The starting design was a nanobody set against a largely helical face of a YozE SAM-like domain-containing protein from Vagococcus. All structures and outcomes here are predictions, untested by experiment.

Target: MRSFYDYILSQRQARIDTARSRLCEAIAQDSQFPKHDSSYHRISSYLEDYGDYVETMDVFDLLWEDYLIATKQTDSKY

Starting nanobody: QVQLQESGGGSVQAGGSLTLSCAASGYPSSLYAMGWFRQAPGKENEGVAAISSRGRRTTYADSVKGRFTISRDNAKDTVYLRMNSLKPEDTAIYYCASGRHSSLRGGSVLYWGQGTQVTVSS

Co-folded model of the target and the binder:
């Protein structure tokens, strides 16, 4: 199963300036990001603890929903 | 059984202070964000403040910034709302809430408390 980090790398849009694209780029450039983790709880906690670049966690939730759809985990609730 | 139990509500004069507490049990509350919502008569439920699971990120409604402070003590599974410079407009039932992160919204709340009344008289 593709990790959330790998999904984020596929979603980078360097020439697009939206809250979504800014978060994707920031995560991609975060060398400490838990790249092999697929746990919503651990990743959201990481971002809340160390993600100074996160504007709002609402944007993360939208990205996470897109990740679940892309990986066919739509019955999961996080 | 998940339980969020509020305490510390009551009546105070405008300009006064109160501290609300919410004790969590029945789930690993230290892994979740916690926060406070309020509902005044005839108004919609409003997010007041939230704090991330380890306490490193906090959020506040614009109407309470600088006056209210949210904190938590994970050893006691308890979240606090220190409310200073209270105004009559702060009169409401205050609800403890728990969810996945500090950007809590009504629809994203996993667990609700029973509510505690705060009344601020002029």
């Amino acid at each position: 199963m593709r990790s959330f980090y790998d999904y984020i790398l596929s979603q980078r849009q360097a020439r697009i300036d939206t809250a979504r694209s800014r978060l994707c780029e920031a995560i991609a450039q975060d060398s400490q990001f838990p790249k092999h983790d697929s746990s919503y709880h651990r990743i959201s906690s990481y971002l809340e603890d160390y993600g100074d670049y996160v504007e709002t966690m609402d944007v993360f939730d939208l990205l996470w929903e897109d990740y679940l759809i892309a990986t066919k985990q739509t019955d999961s609730k996080y | 059984q998940v339980q969020l139990q509020e305490s510390g509500g009551g009546s105070v004069q405008a300009g006064g202070s109160l501290t609300l507490s919410c004790a969590a049990s029945g789930y690993p509350s230290s892994l979740y964000a916690m926060g406070w919502f309020r509902q005044a008569p005839g108004k919609e439920n409003e997010g007041v403040a939230a704090i991330s699971s380890r306490g490193r990120r906090t959020t506040y409604a614009d109407s309470v910034k600088g006056r209210f402070t949210i904190s938590r003590d994970n050893a006691k599974d308890t979240v606090y709302l220190r409310m200073n410079s209270l105004k009559p407009e702060d009169t409401a039932i205050y609800y403890c809430a728990s969810g996945r992160h500090s950007s809590l919204r009504g629809g994203s709340v996993l667990y609700w408390g029973q509510g505690t009344q705060v009344t601020v008289s002029s």

Numbering runs sequentially along each chain, without an antibody scheme. In CDR1, Y32 lay against the target's H41 and hydrogen-bonded to it. CDR2 covered an acidic patch: R54 formed a salt bridge with D49, R57 paired with E48, and R56 rested on D49 and Y50. In CDR3, R100 lay across the target's Y40 and Y78, H101 hydrogen-bonded to D61, S102 to E48, and R105 paired with D58. Each variant was built on and compared with the template, the best design so far.

## Variant 1

L31→G left the ranking essentially unchanged, so the template stayed. This CDR1 leucine only grazed the target's H41, as did the glycine, suggesting that the side chain contributed little. Elsewhere, R56 stopped resting on the target's Y50.

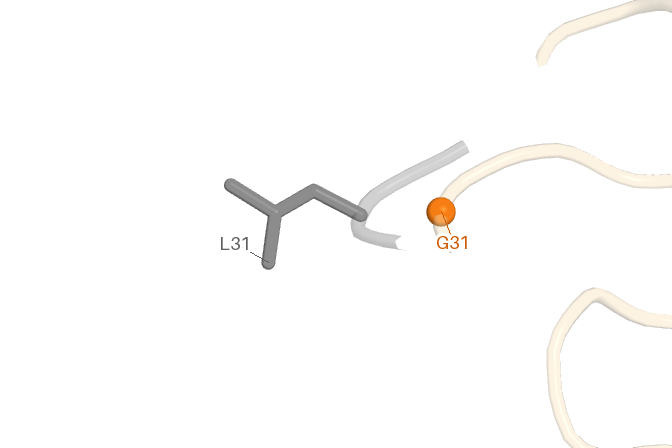
L31→G, with no target residue near enough to draw; in close-ups the old side chain is gray, the new one orange and target residues blue. The close-ups each come from a single predicted structure, whose polar contacts are dashed; the text follows the consensus of the predictions, so the two can differ.

## Variant 2

R56→Q/R57→K/S102→R ranked worse and was dropped. The arginines had engaged the target's E48, D49 and Y50, and S102 had hydrogen-bonded to E48. The variant could not be placed reliably, and the fault cannot be assigned to any one mutation.

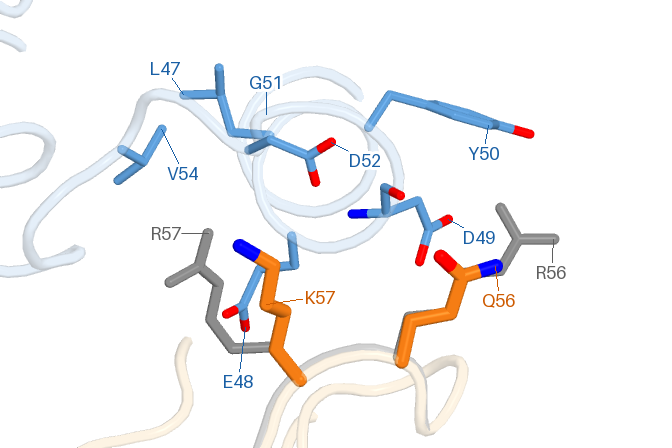
R56→Q and R57→K laid onto the template's pose, near target residues E48, D49, Y50 and V54.

## Variant 3

S102→A, on its own, came out behind in the prediction. Serine had bonded to the target's E48 through both backbone and hydroxyl, and alanine lacks the hydroxyl. No dependable pose emerged, so I infer that this template benefited from a small polar group beside the carboxylate.

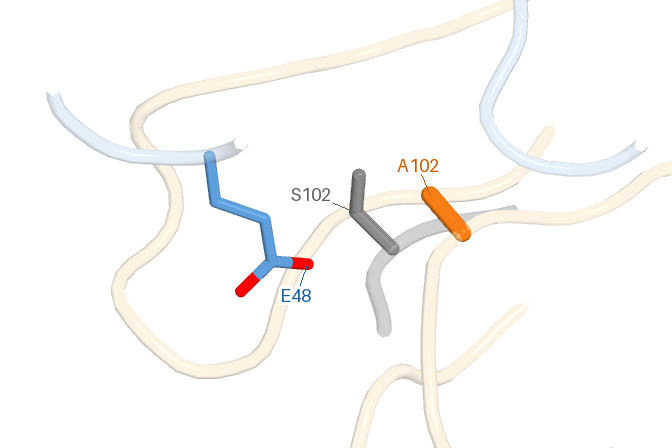
S102→A beside the target's E48.

## Variant 4

G99→L/R105→K ranked level with the template and was not adopted. Neither residue at CDR3 position 99 made lasting contact, and lysine lost R105's salt bridge to the target's D58. R57 also lost its bridge to E48, while S52 and S53 gained hydrogen bonds to D49, and S53 to S45. Gains and losses may have cancelled.

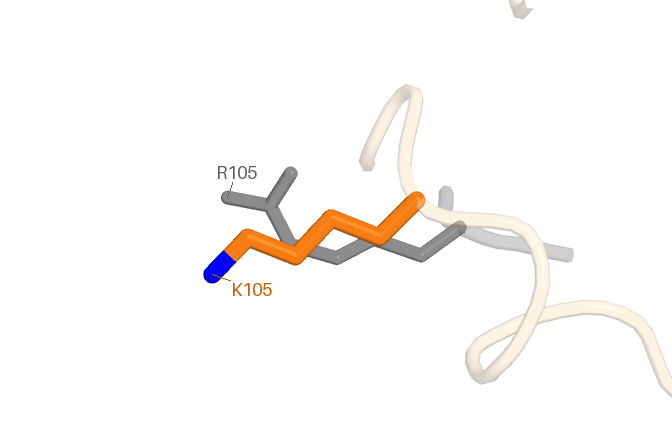
R105→K, with the old binder laid onto the new pose and no target residue near enough to draw.

## Variant 5

Y32→K/S103→P was predicted to destabilize the complex and was discarded. It removed the ring that met the target's H41 and the serine that bonded to M57's backbone. Proline also restricts a loop's shape, but with the binding geometry unresolved, either mutation could have been responsible.

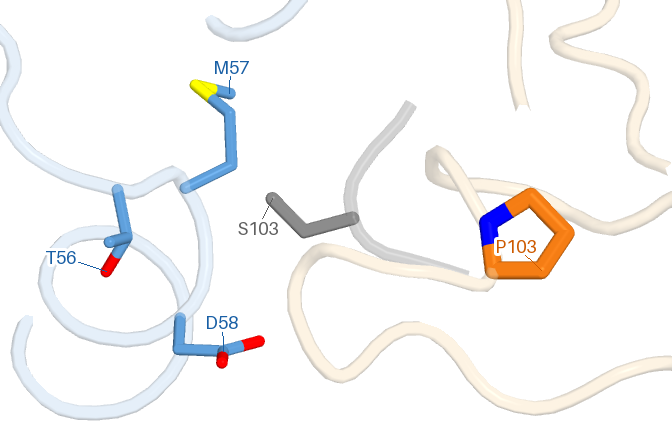
S103→P laid onto the template's pose, near the target's T56, M57 and D58.

## Variant 6

With R56→Y/S102→N, predicted affinity decreased. Tyrosine removed a positive charge next to the target's D49, and asparagine put a bulkier group where serine had bonded to E48. The prediction settled on no clear arrangement, and the template stood.

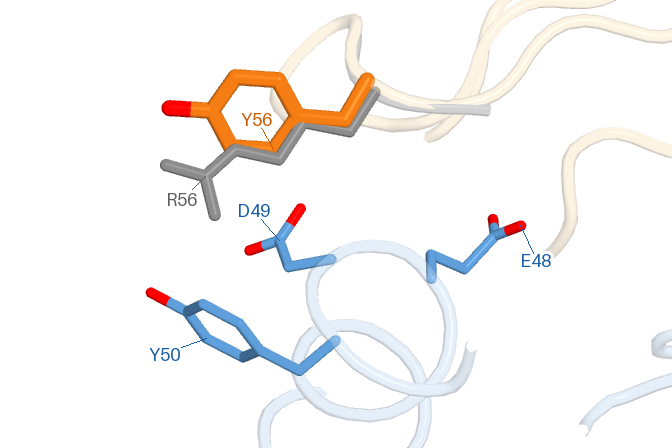
R56→Y laid onto the template's pose, near the target's E48, D49 and Y50.

## Variant 7

R56→Y alone also ranked worse, so it did not need the asparagine to do harm. Again the placement was uncertain. Arginine had lain along the target's D49 and Y50, and a rigid, neutral ring probably suits that acidic edge less than a flexible cation does.

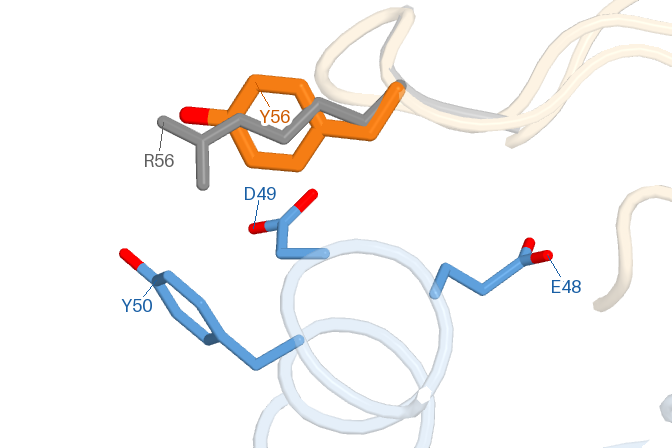
The single mutation R56→Y laid onto the template's pose, beside the target's E48, D49 and Y50.

## Variant 8

R100→Y ranked better and became the template. Arginine had lain against the target's Y40 and Y78 and hydrogen-bonded to H41; tyrosine nestled against all three, plausibly a good fit for an aromatic cluster. H101 gained a hydrogen bond to Y40, while R57 traded its salt bridge to E48 for close contact with E48 and V54.

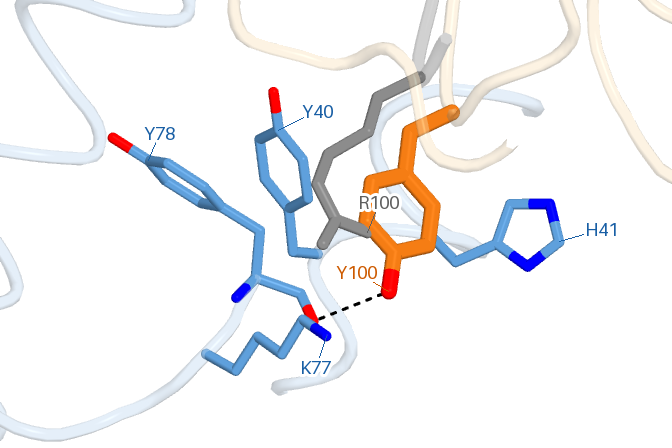
R100→Y among the target's Y40, H41, K77 and Y78.

## Variant 9

L31→D/G106→R came out ahead in the prediction, and both mutations were carried forward. Position 31 by now hydrogen-bonded to the target's H41 through its backbone, and aspartate preserved that. CDR3 position 106 made no persistent contact before or after. The contacts do not explain the gain.

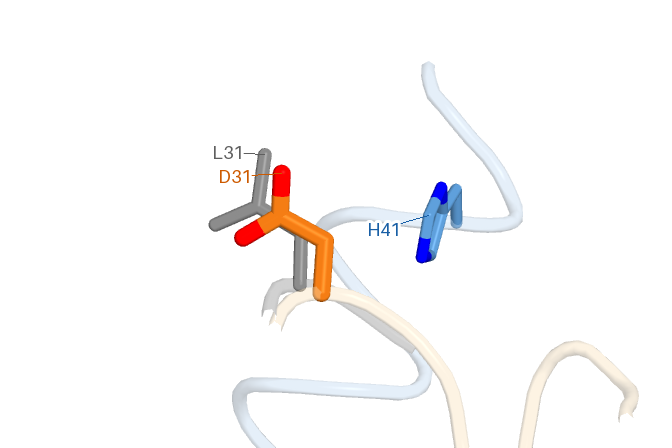
L31→D beside the target's H41.

## Variant 10

S53→P/Y100→G ranked far worse, gave no trustworthy pose and was rejected. S53 in CDR2 had only brushed the target's S45, whereas Y100 had covered Y40, H41 and Y78. Losing that ring is the obvious suspect, though proline could also have distorted CDR2.

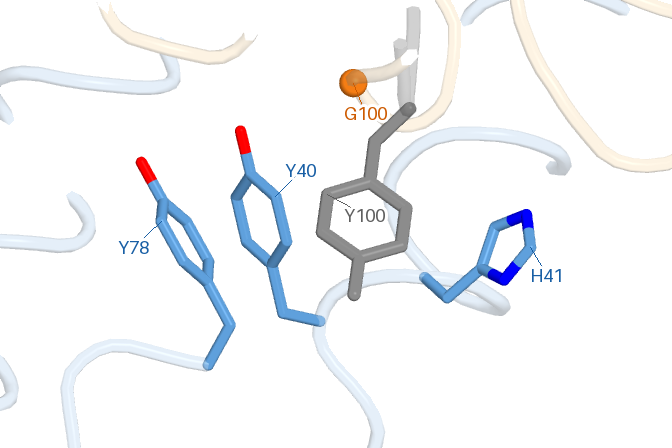
Y100→G laid onto the template's pose, near the target's Y40, H41 and Y78.

## Variant 11

For Y32→F/H101→F/S103→N, predicted affinity decreased sharply, and the template was kept. Y32 had leaned on the target's H41, and S103 had bonded to D58. H101 had sat among S44, E48 and M57, hydrogen-bonding to Y40 and D61, which phenylalanine's ring cannot do. That may have mattered most, but there was no reliable structure to check.

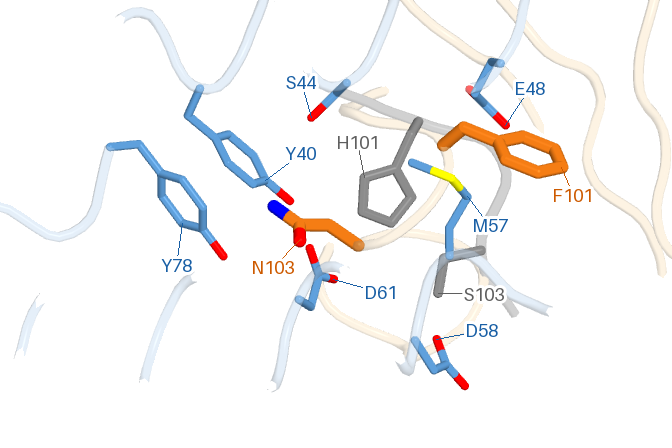
H101→F and S103→N laid onto the template's pose, with target residues including Y40, M57, D58 and D61.

## Variant 12

Y32→S/R54→N/R56→H fell far behind in the prediction and was set aside. It took the ring away from the target's H41 and both arginines away from D49, including R54's salt bridge. The docking became uncertain; losing positive charge over an acidic patch is one plausible cause.

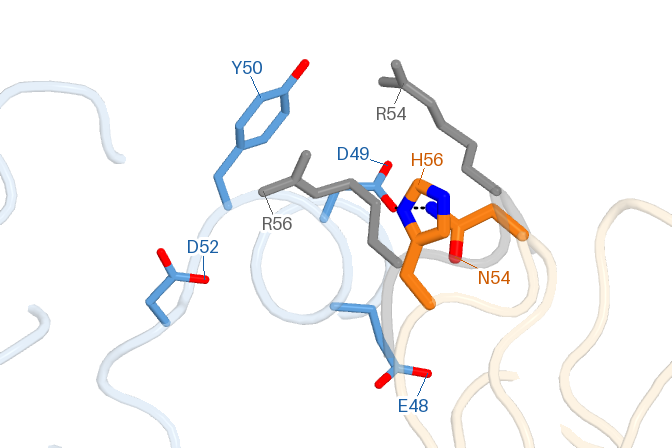
R54→N and R56→H near the target's E48, D49, Y50 and D52.

## Variant 13

D31→L/R54→K/Y100→R was predicted to destabilize the complex severely and was not kept. It restored two original residues facing the target's H41 region and shortened the cation paired with D49. These looked like modest changes, yet no convincing pose resulted, and the old contacts do not say why.

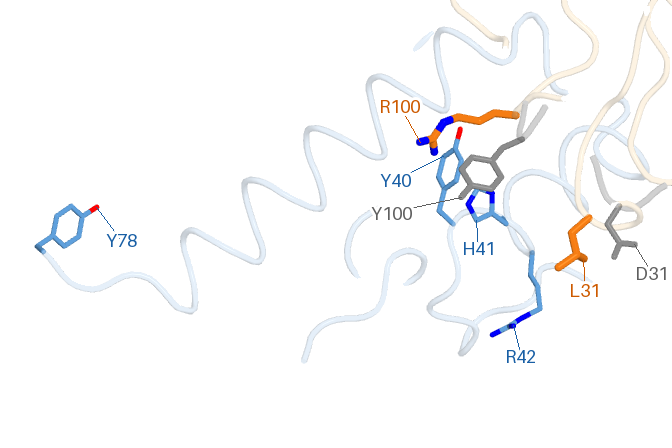
Y100→R and D31→L near the target's Y40, H41, R42 and Y78.

## Variant 14

S53→H/R56→K/Y100→H ranked much worse, leaving the template in place. It added bulk beside the target's S45, replaced the arginine bonded to D49's backbone, and shrank the ring against Y40, H41 and Y78. The nanobody's position was poorly defined, and the three effects cannot be separated.

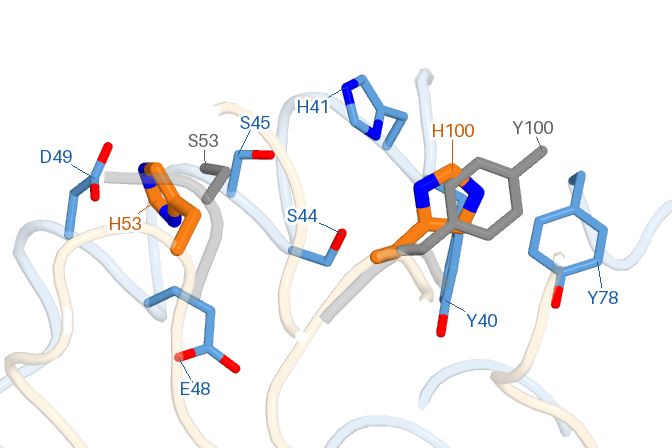
Y100→H and S53→H with target residues including Y40, H41, S45 and Y78.

## Variant 15

H101→W/S102→K caused a large decrease in predicted affinity and was abandoned. Both side chains grew where CDR3 had fitted closely against the target's S44, E48, M57 and D61. Crowding could have outweighed any attraction between lysine and E48, although no firm pose was available to show it.

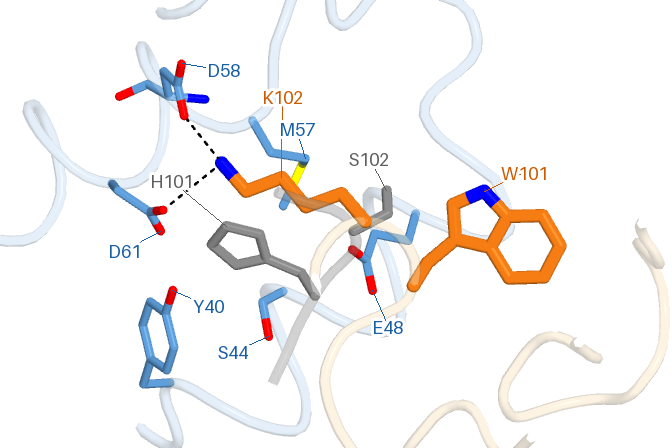
H101→W and S102→K near target residues including S44, E48, M57 and D61.

## Variant 16

R54→K/Y100→R/S108→F ranked better and became the template. K54 gave up the salt bridge to the target's D49 but bonded to it through its backbone and lay against D49 and Y50. R100 kept contact with Y40 and Y78, adding a salt bridge to D61 and a backbone hydrogen bond to S44. F108 in CDR3 only skimmed D58 and D61. S52 and S53 gained hydrogen bonds to D49, while D31 lost its bond to H41.

Variant 13 shared the first two mutations, so their effect evidently depended on keeping D31, adding F108, or both.

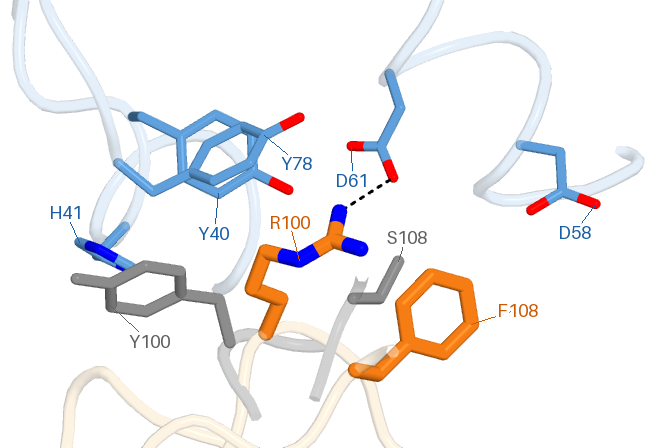
Y100→R and S108→F with the target's Y40, H41, D58, D61 and Y78.

## Variant 17

Y32→Q/A33→P/S52→T was predicted to stabilize the complex and was adopted. Q32 still leaned on the target's H41, P33 stayed at the fringe of E48, and T52 preserved serine's contact with E48 and hydrogen bond to D49. H101 gained contact with F60, while S102 lost its side-chain bond to E48. Proline and threonine may have steadied their loops, but no mutation was tested alone.

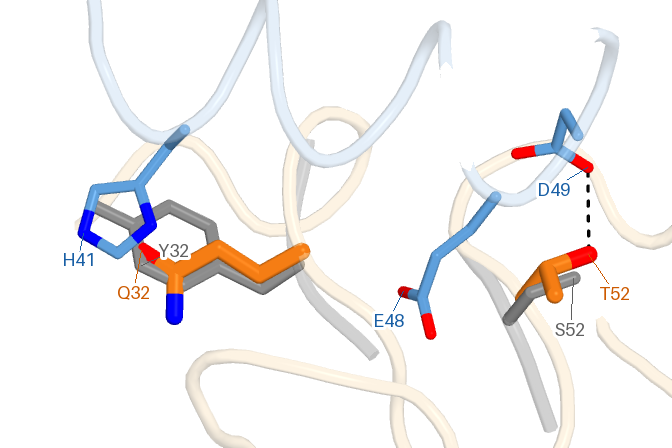
S52→T and Y32→Q near the target's H41, E48 and D49.

## What the target wants

Variant 17 was the best design overall, ranking far better than the start with a confidently predicted interface. It carried L31→D/Y32→Q/A33→P/S52→T/R54→K/G106→R/S108→F.

Final nanobody: QVQLQESGGGSVQAGGSLTLSCAASGYPSSDQPMGWFRQAPGKENEGVAAITSKGRRTTYADSVKGRFTISRDNAKDTVYLRMNSLKPEDTAIYYCASGRHSSLRRGFVLYWGQGTQVTVSS

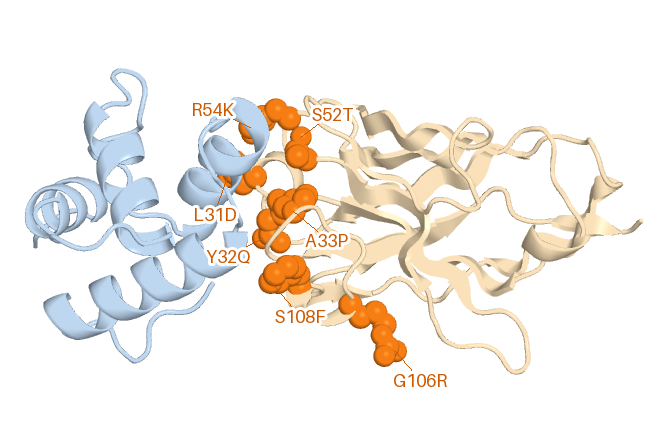
The final complex, with the target pale blue, the binder pale orange and side chains that differ from the start as orange spheres.

The predictions favor an interface carried by CDR3 and CDR2. Binder position 100 wants a long or broad side chain against the target's Y40 and Y78: tyrosine served, as did arginine, which could also reach D61. Position 101 favors histidine, which hydrogen-bonded to Y40, S44 and D61 while lying against M57 and F60. Serine is preferred at 102, beside E48, although only its backbone bond survived to the end. R105 paired with D58 but appeared replaceable.

In CDR2, the predictions favor surrounding the target's D49 with hydrogen bonds, from small hydroxyl side chains at 52 and 53 and from the backbone of 53 through 56, with arginine or lysine at 54 and arginine at 56. In CDR1, D31 ended up against the target's R42, and position 32 met H41 with either tyrosine or glutamine.

The clearest things to avoid are tyrosine at 56 and alanine at 102, each of which ranked worse alone. Larger residues at 101 or 102, glycine or histidine at 100, and stripping positive charge from CDR2 also look unfavorable, though they were tried only alongside other mutations.